Target, parvalbumin: MSLTSILSADAIDCALKDCQAPDSFSPKKFFQLCGMTKKSPQDVKNIFNILDNDASGFIEEDELKFFLQRFSGGARVLTDKETKAFLAAADDDSDGKIGAEEFQAMVLS

Starting antibody Fv: VH: EVQLVQSGAEVKKPGASVKVSCKASGYFALVLPIHWVRQAPGQGLEWIGGIYAGRGRTFYRRKFQGRVTMTADTSTSTVYMELSSLRSEDTAVYYCARRAIFVVGFSYWGQGTLVTVSS VL: DVQVTQSPSSLSASVGDRVTITCRSSESVTDKYGFHWLSWYLHKPGKAPQLLIYEASTRLSGVPDRFSGSGSGTDFTLTISSLQPEDFATYYCQQSKYLTRTFGQGTKVEIK

The predicted pose of the binder on its target:
Amino acid sequence: MSLTSILSADAIDCALKDCQAPDSFSPKKFFQLCGMTKKSPQDVKNIFNILDNDASGFIEEDELKFFLQRFSGGARVLTDKETKAFLAAADDDSDGKIGAEEFQAMVLS
Amino acid sequence: EVQLVQSGAEVKKPGASVKVSCKASGYFALVLPIHWVRQAPGQGLEWIGGIYAGRGRTFYRRKFQGRVTMTADTSTSTVYMELSSLRSEDTAVYYCARRAIFVVGFSYWGQGTLVTVSS
Amino acid sequence: DVQVTQSPSSLSASVGDRVTITCRSSESVTDKYGFHWLSWYLHKPGKAPQLLIYEASTRLSGVPDRFSGSGSGTDFTLTISSLQPEDFATYYCQQSKYLTRTFGQGTKVEIK
Repeated sequence: MSLTSILSADAIDCALKDCQAPDSFSPKKFFQLCGMTKKSPQDVKNIFNILDNDASGFIEEDELKFFLQRFSGGARVLTDKETKAFLAAADDDSDGKIGAEEFQAMVLS
Repeated sequence: EVQLVQSGAEVKKPGASVKVSCKASGYFALVLPIHWVRQAPGQGLEWIGGIYAGRGRTFYRRKFQGRVTMTADTSTSTVYMELSSLRSEDTAVYYCARRAIFVVGFSYWGQGTLVTVSS
Repeated sequence: DVQVTQSPSSLSASVGDRVTITCRSSESVTDKYGFHWLSWYLHKPGKAPQLLIYEASTRLSGVPDRFSGSGSGTDFTLTISSLQPEDFATYYCQQSKYLTRTFGQGTKVEIK
């Protein structure tokens, strides 16, 4: 299953263009622009599983910085500031990981 | 939205225990920890600790370690705070609270539970 | 634990006044990426505390724009640009940089 089987390629391109500049990435805005916020909880879980490259059940900080590249191989790496802000959105115990339920909550809440 | 509804007021004698409940409702209500905060009369807000309901992992302020126990029942979406060996200075309003996703402060609060410790 | 101290402990002001409350922590609550783990709350008797500002300066949705926050490191400020009658309350700052949260002792704002 690929991201383009769930999300519009045009919406993905729009979302990536919006955050091309370093430190311009907002997870909430990105989820809205790529159409993720309008998907079912199961679709969002399927997206998480695609993003969870090593099938660990978590997206870790080292993986998270490549978030945009999972949508397009030519996309930039997130800055350290952006990566930390992304983790801080749901990581209350500072374990450096985003699980499937936390990801669903970030997208759908 | 997330809503937090607490159990009713309690009157206890010194040396007893009290167990306050906090029922969380709404989408993803227990995805983030439920924290407990109290305010004694004439005093400020005091953080007690919190619990990750799904994992059962607890974290307590050192002052309360040994007297506080937090538990969760995920089937009823309810967390509990039990405070033992009560003293008169434990008289306070006890709140449960939770942050929202993308918000690093506590945006959801229970209505508060008055616990009175008196002879 | 990170100590958090507010100043003043109380103040009296008139409707329309500019009010400033300061919060000082015993160590930096700003991380190396520039994130400020500092929040401000309003608390009225008989009600639950109400979040106003998080990350030092970000206003929670629905909070009037007369409330603003600023600062970094160990020194933070809440400003009410034009005090309204409904702003009578006790205000608290809170650090959340570490697992243990710490509130300031509170600042009571009284309206004349």

The site on parvalbumin, a calcium-binding protein, combines an alanine-rich helical surface (A85, A88, A89, A90, A105) with an acidic loop (D92, D93, D95). Charged helical residues, including D80, K84, E101 and E102, border it. Antibody residues are labelled heavy or light throughout, unlabelled residues belong to the target, and numbering is sequential along each chain. All structures and binding effects described here are computed predictions, with no experimental measurement behind them.

Trial 1 makes heavy F28L/L32V in CDR-H1, where the phenylalanine rests against Q104 and A105 and the leucine against A90. The pair is predicted to weaken binding. No reliable pose emerges. Smaller side chains may cover the helices less well, but the two effects cannot be separated here.

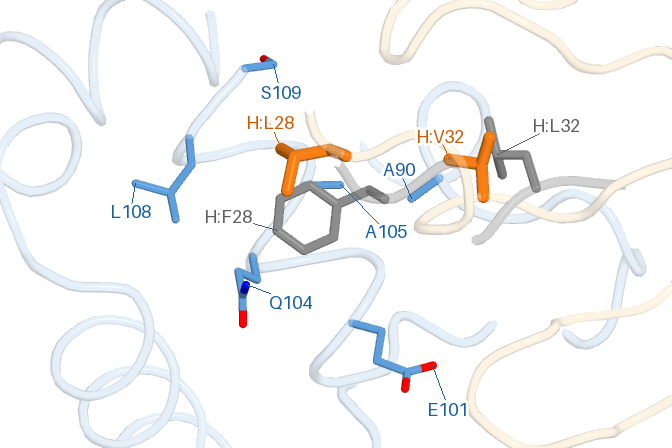
Heavy F28L/L32V near target A90, Q104 and A105, with old side chains gray, new ones orange and target residues blue. Each close-up shows one of several predicted models, with close polar atoms joined by dashes; the text follows the consensus of the predictions, so the two can differ.

Trial 2 introduces heavy R99Y in CDR-H3. The arginine hydrogen-bonds to the backbone of A88 and A89 and forms a salt bridge with D92. Predicted binding weakens, and the tyrosine cannot be placed with confidence. A rigid, neutral ring probably suits these backbone oxygens and the nearby carboxylate less well than a flexible, positive side chain.

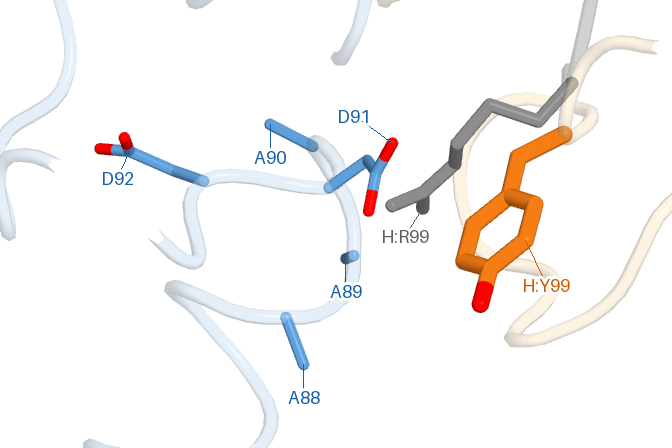
Heavy R99Y with target A88, A89 and D92.

Trial 3, heavy L32Y, puts an aromatic ring in place of the leucine that touches A90. This is predicted to weaken binding. The pose is uncertain, so crowding by the larger residue is only a possible explanation.

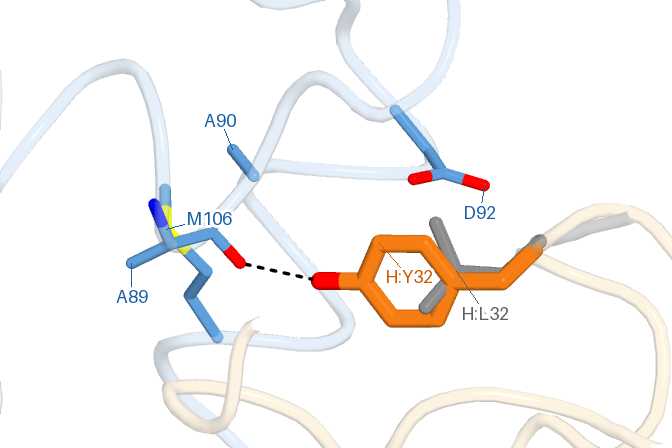
Heavy L32Y beside target A89, A90, D92 and M106.

Trial 4 tests heavy F28L alone, removing the ring that lies on Q104 and A105. Binding is again expected to weaken, so this mutation is unfavorable even without heavy L32V. There is no dependable pose to inspect, but a broad ring may cover this helix better than leucine.

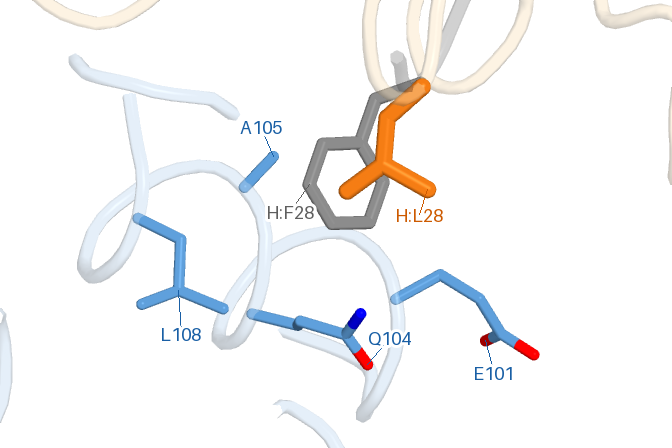
Heavy F28L near target Q104, A105 and L108.

Trial 5 makes light W37L/L99K, changing a CDR-L1 tryptophan that contacts A88 and a CDR-L3 leucine that contacts D93. Together they are predicted to weaken binding, and the starting sequence remains the working design. The geometry is unresolved, and neither mutation can be blamed individually.

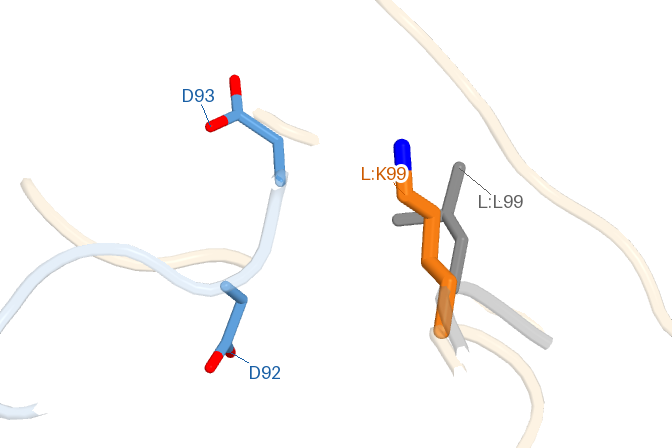
Light L99K, one mutation of the pair, with target D92 and D93.

In trial 6, light Y33S shortens a CDR-L1 residue that lies against D80 and K84. The mutation is predicted to strengthen binding and enters the working design. Serine keeps both contacts, while light D31 reaches K84, heavy F28 reaches S109 and heavy Y52 hydrogen-bonds to E102. Heavy R99 loses its salt bridge with D92. A small polar residue may fit this charged edge better and let neighboring loops settle.

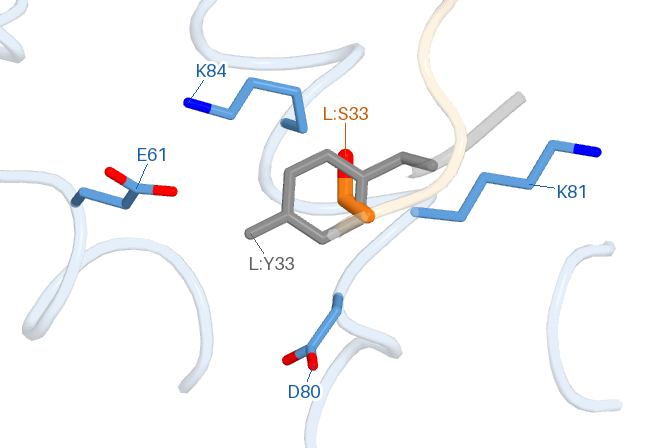
Light Y33S among target D80, K81 and K84.

Trial 7 combines heavy R55Y/I101V. The CDR-H2 arginine pairs with E102, and the CDR-H3 isoleucine sits against A90, A105 and M106. The computed effect is weaker binding. Tyrosine only grazes F58 and E102, valine no longer reaches A90, and contacts from heavy F28, V31 and Y52 are also lost. Either mutation, or both, could be responsible.

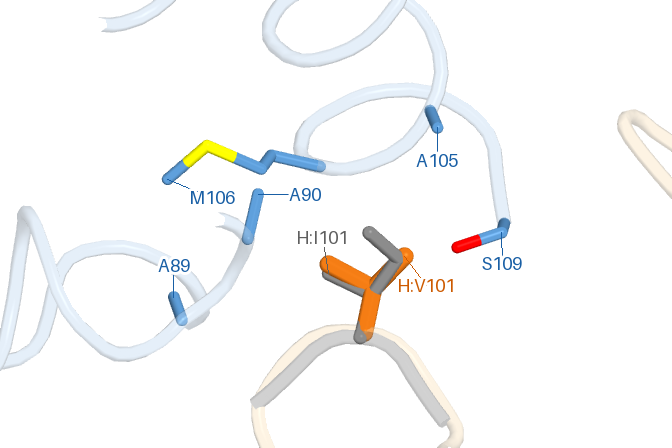
Heavy I101V, one mutation of the pair, with target A90, A105 and M106.

Trial 8 makes light K97Y at a CDR-L3 position that only brushes S94. It is predicted to weaken binding greatly and yields no trustworthy pose. So marginal a contact does not explain the loss, although the lysine might support the shape of its own loop.

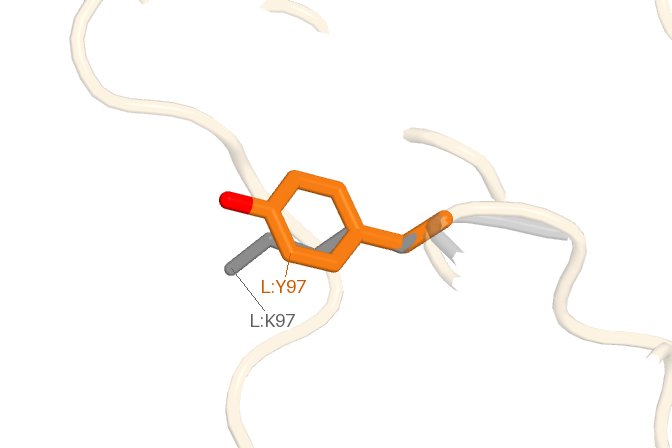
Light K97Y, with no target residue close enough to be drawn.

Trial 9, heavy P33A, replaces a CDR-H1 proline lying against D92. Predicted binding is essentially unchanged, and proline is retained. Alanine preserves the contact and adds a backbone hydrogen bond to D92, plausibly through the amide hydrogen that proline lacks, while heavy R57 meets D93. Greater loop flexibility may offset these gains.

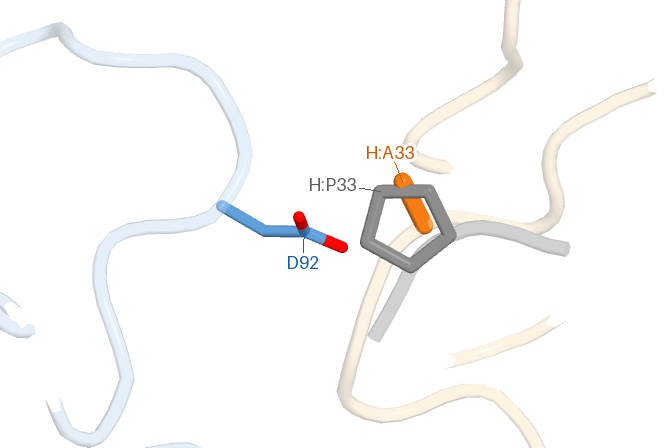
Heavy P33A next to target D92.

Trial 10 introduces heavy G54N/R99K. The CDR-H2 glycine has no consistent target contact, whereas the arginine touches D92 and bonds to the backbone of A88 and A89. The pair is predicted to strengthen binding, and both mutations are carried forward. Asparagine adds a hydrogen bond to E101, and lysine preserves the arginine's contacts. Light E55 gains a salt bridge with K81 as light S33 leaves K84. The added polar contacts may account for the gain, but neither mutation is tested alone.

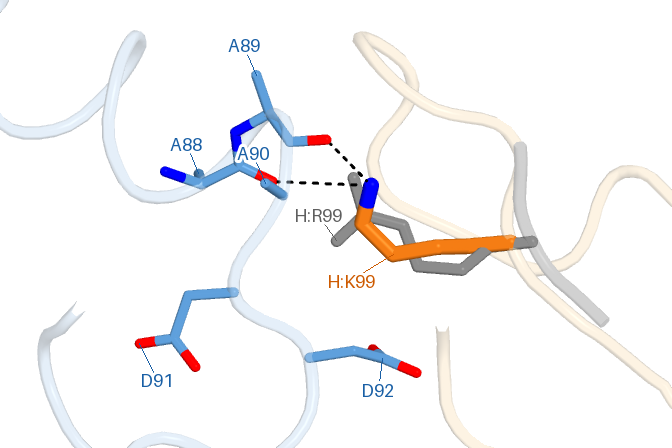
Heavy R99K, one mutation of the pair, with target A88, A89 and D92.

Trial 11 repeats heavy L32Y in the updated working design, where the leucine still contacts A90. Here it is predicted to weaken binding sharply. Tyrosine keeps that contact and hydrogen-bonds to the A90 backbone, and heavy Y52, I101 and F102 gain contacts. However, heavy F28 loses S109, heavy R55 its salt bridge with E102, and heavy K99 its bond to A88. The ring may displace its neighbors, though these exchanges do not clearly explain so large an effect.

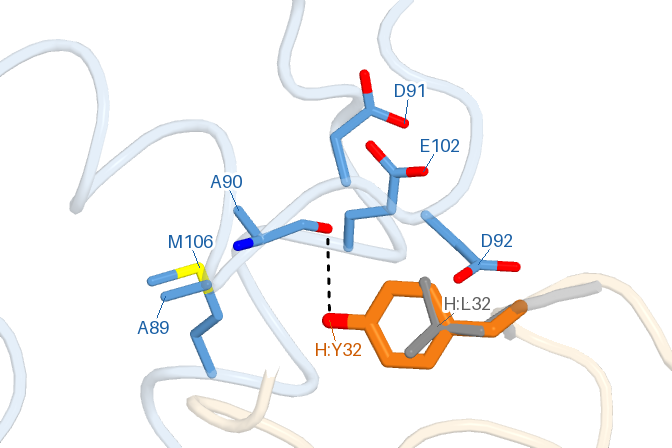
Heavy L32Y with target A90, D92, E102 and M106.

In trial 12, light L99I swaps the leucine beside D93 for its isomer. Modelled binding stays about the same, and the mutation is not kept. Isoleucine makes the same contact, suggesting that the branching of this side chain matters little.

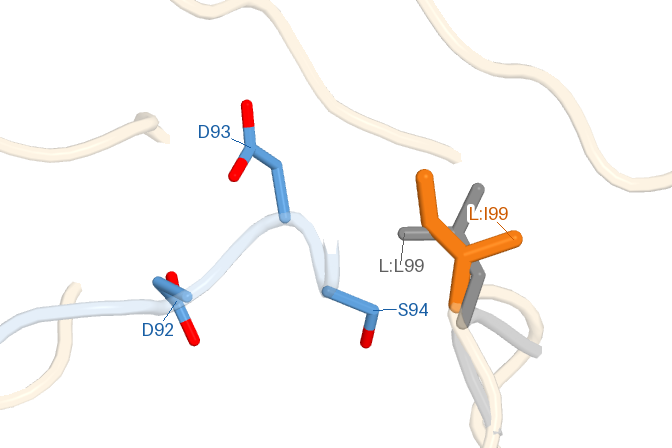
Light L99I beside target D92, D93 and S94.

Trial 13, heavy A100S, adds a hydroxyl to a CDR-H3 residue in faint contact with A89. The prediction is weaker binding. Serine remains just as peripheral, and heavy K99 loses its hydrogen bond to the A88 backbone. The hydroxyl may perturb the loop, but the contacts alone do not establish a cause.

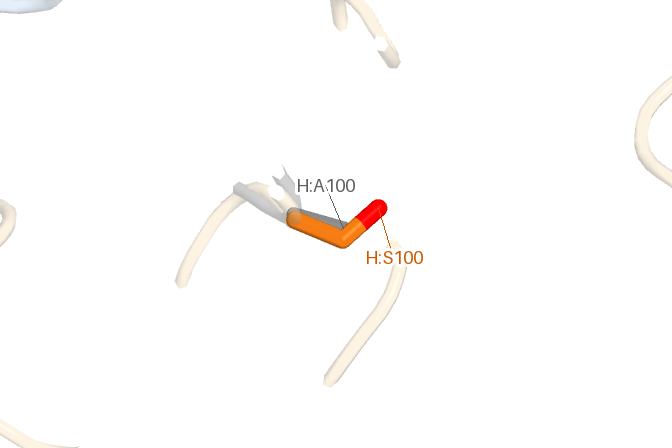
Heavy A100S, with no target residue near enough to appear.

Trial 14 makes heavy R55T, removing an arginine that now forms salt bridges with D93, D95 and E102. Little change in binding is predicted, and the working design keeps arginine. Threonine has no lasting target contact. Heavy L32 shifts from A90 to D91, heavy P33 shifts from D92 to D93, heavy H35 bonds to D93, and heavy V31 loses A105. This rearrangement may compensate, or the salt bridges may contribute little once the cost of shedding water is paid.

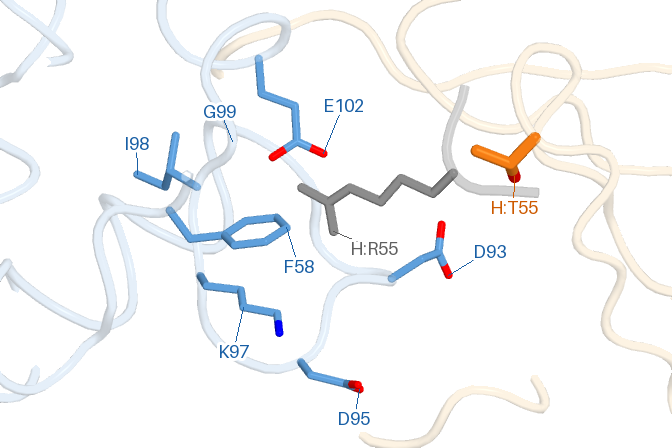
Heavy R55T near target D93, D95 and E102.

Trial 15, heavy R55G, removes the same salt-bridging side chain entirely. This also leaves predicted binding about level and is not adopted. Glycine makes no stable contact, heavy L32 and P33 shift as before, and heavy H35 trades D92 for D93. The arginine appears dispensable, which suggests that the loss in trial 7 reflects tyrosine's bulk or heavy I101V more than the missing charge.

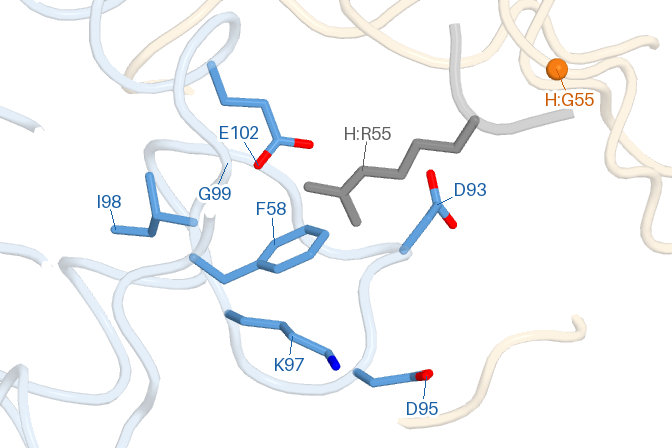
Heavy R55G near target D93, D95 and E102.

Trial 16 makes heavy Y52S in CDR-H2, where the tyrosine lies against D93 and hydrogen-bonds to E102. The mutation is predicted to strengthen binding and is kept. Serine scarcely reaches D93, but heavy N54 now bonds to E102 and heavy R55 to the backbone of target K97, while heavy K99 loses its bond to A88. Removing the ring probably gives the rest of CDR-H2 room to engage the acidic surface.

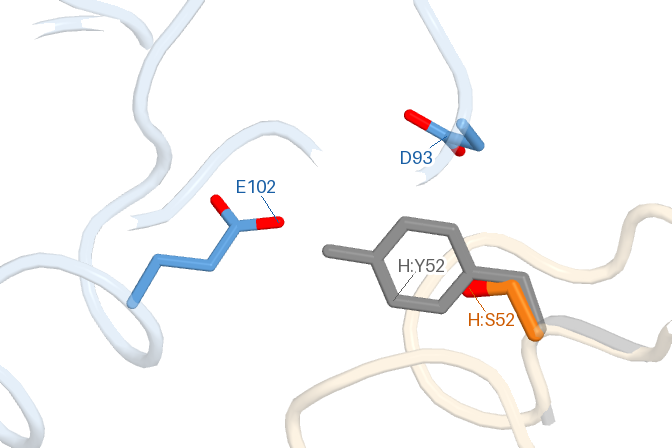
Heavy Y52S with target D93 and E102.

The best design overall carries heavy Y52S/G54N/R99K and light Y33S. It is predicted to bind far more strongly than the start, and its interface is modelled with confidence.

Final sequence: VH: EVQLVQSGAEVKKPGASVKVSCKASGYFALVLPIHWVRQAPGQGLEWIGGISANRGRTFYRRKFQGRVTMTADTSTSTVYMELSSLRSEDTAVYYCARKAIFVVGFSYWGQGTLVTVSS VL: DVQVTQSPSSLSASVGDRVTITCRSSESVTDKSGFHWLSWYLHKPGKAPQLLIYEASTRLSGVPDRFSGSGSGTDFTLTISSLQPEDFATYYCQQSKYLTRTFGQGTKVEIK

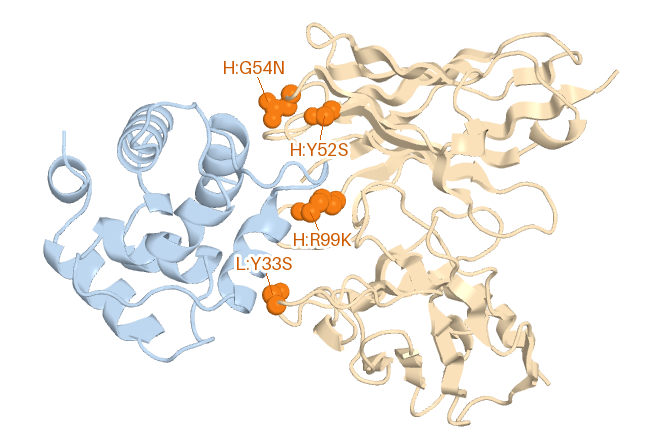
The whole final complex, with parvalbumin pale blue, the antibody pale orange and side chains that differ from the start as orange spheres.

Against parvalbumin's helices, the predictions favor hydrophobic side chains of well-matched size. Heavy F28 covers Q104, A105, L108 and S109, heavy L32 and I101 meet A90, and light F35 and W37 lie over K84 and A88. Heavy F102 reaches P27, K28, F31 and M106 and shares a backbone hydrogen bond with A89. Around D92, the favored design places hydrogen-bond donors and positive charges, namely heavy H35, heavy K99 and light R101, while heavy R57 pairs with D93 and D95. Several of these positions are never varied, so their roles rest on modelled contacts alone.

At light 33 and heavy 52, which face charged residues, the predictions prefer a small polar serine to tyrosine, and they favor heavy N54 and K99 as a pair. They tolerate alanine at heavy 33, threonine or glycine at heavy 55, and isoleucine at light 99. They argue against leucine at heavy 28, serine at heavy 100, and tyrosine at heavy 32, heavy 99 or light 97. On this surface, an extra hydrogen bond or salt bridge does not by itself improve predicted binding, and the fit of the surrounding loops appears to matter as much.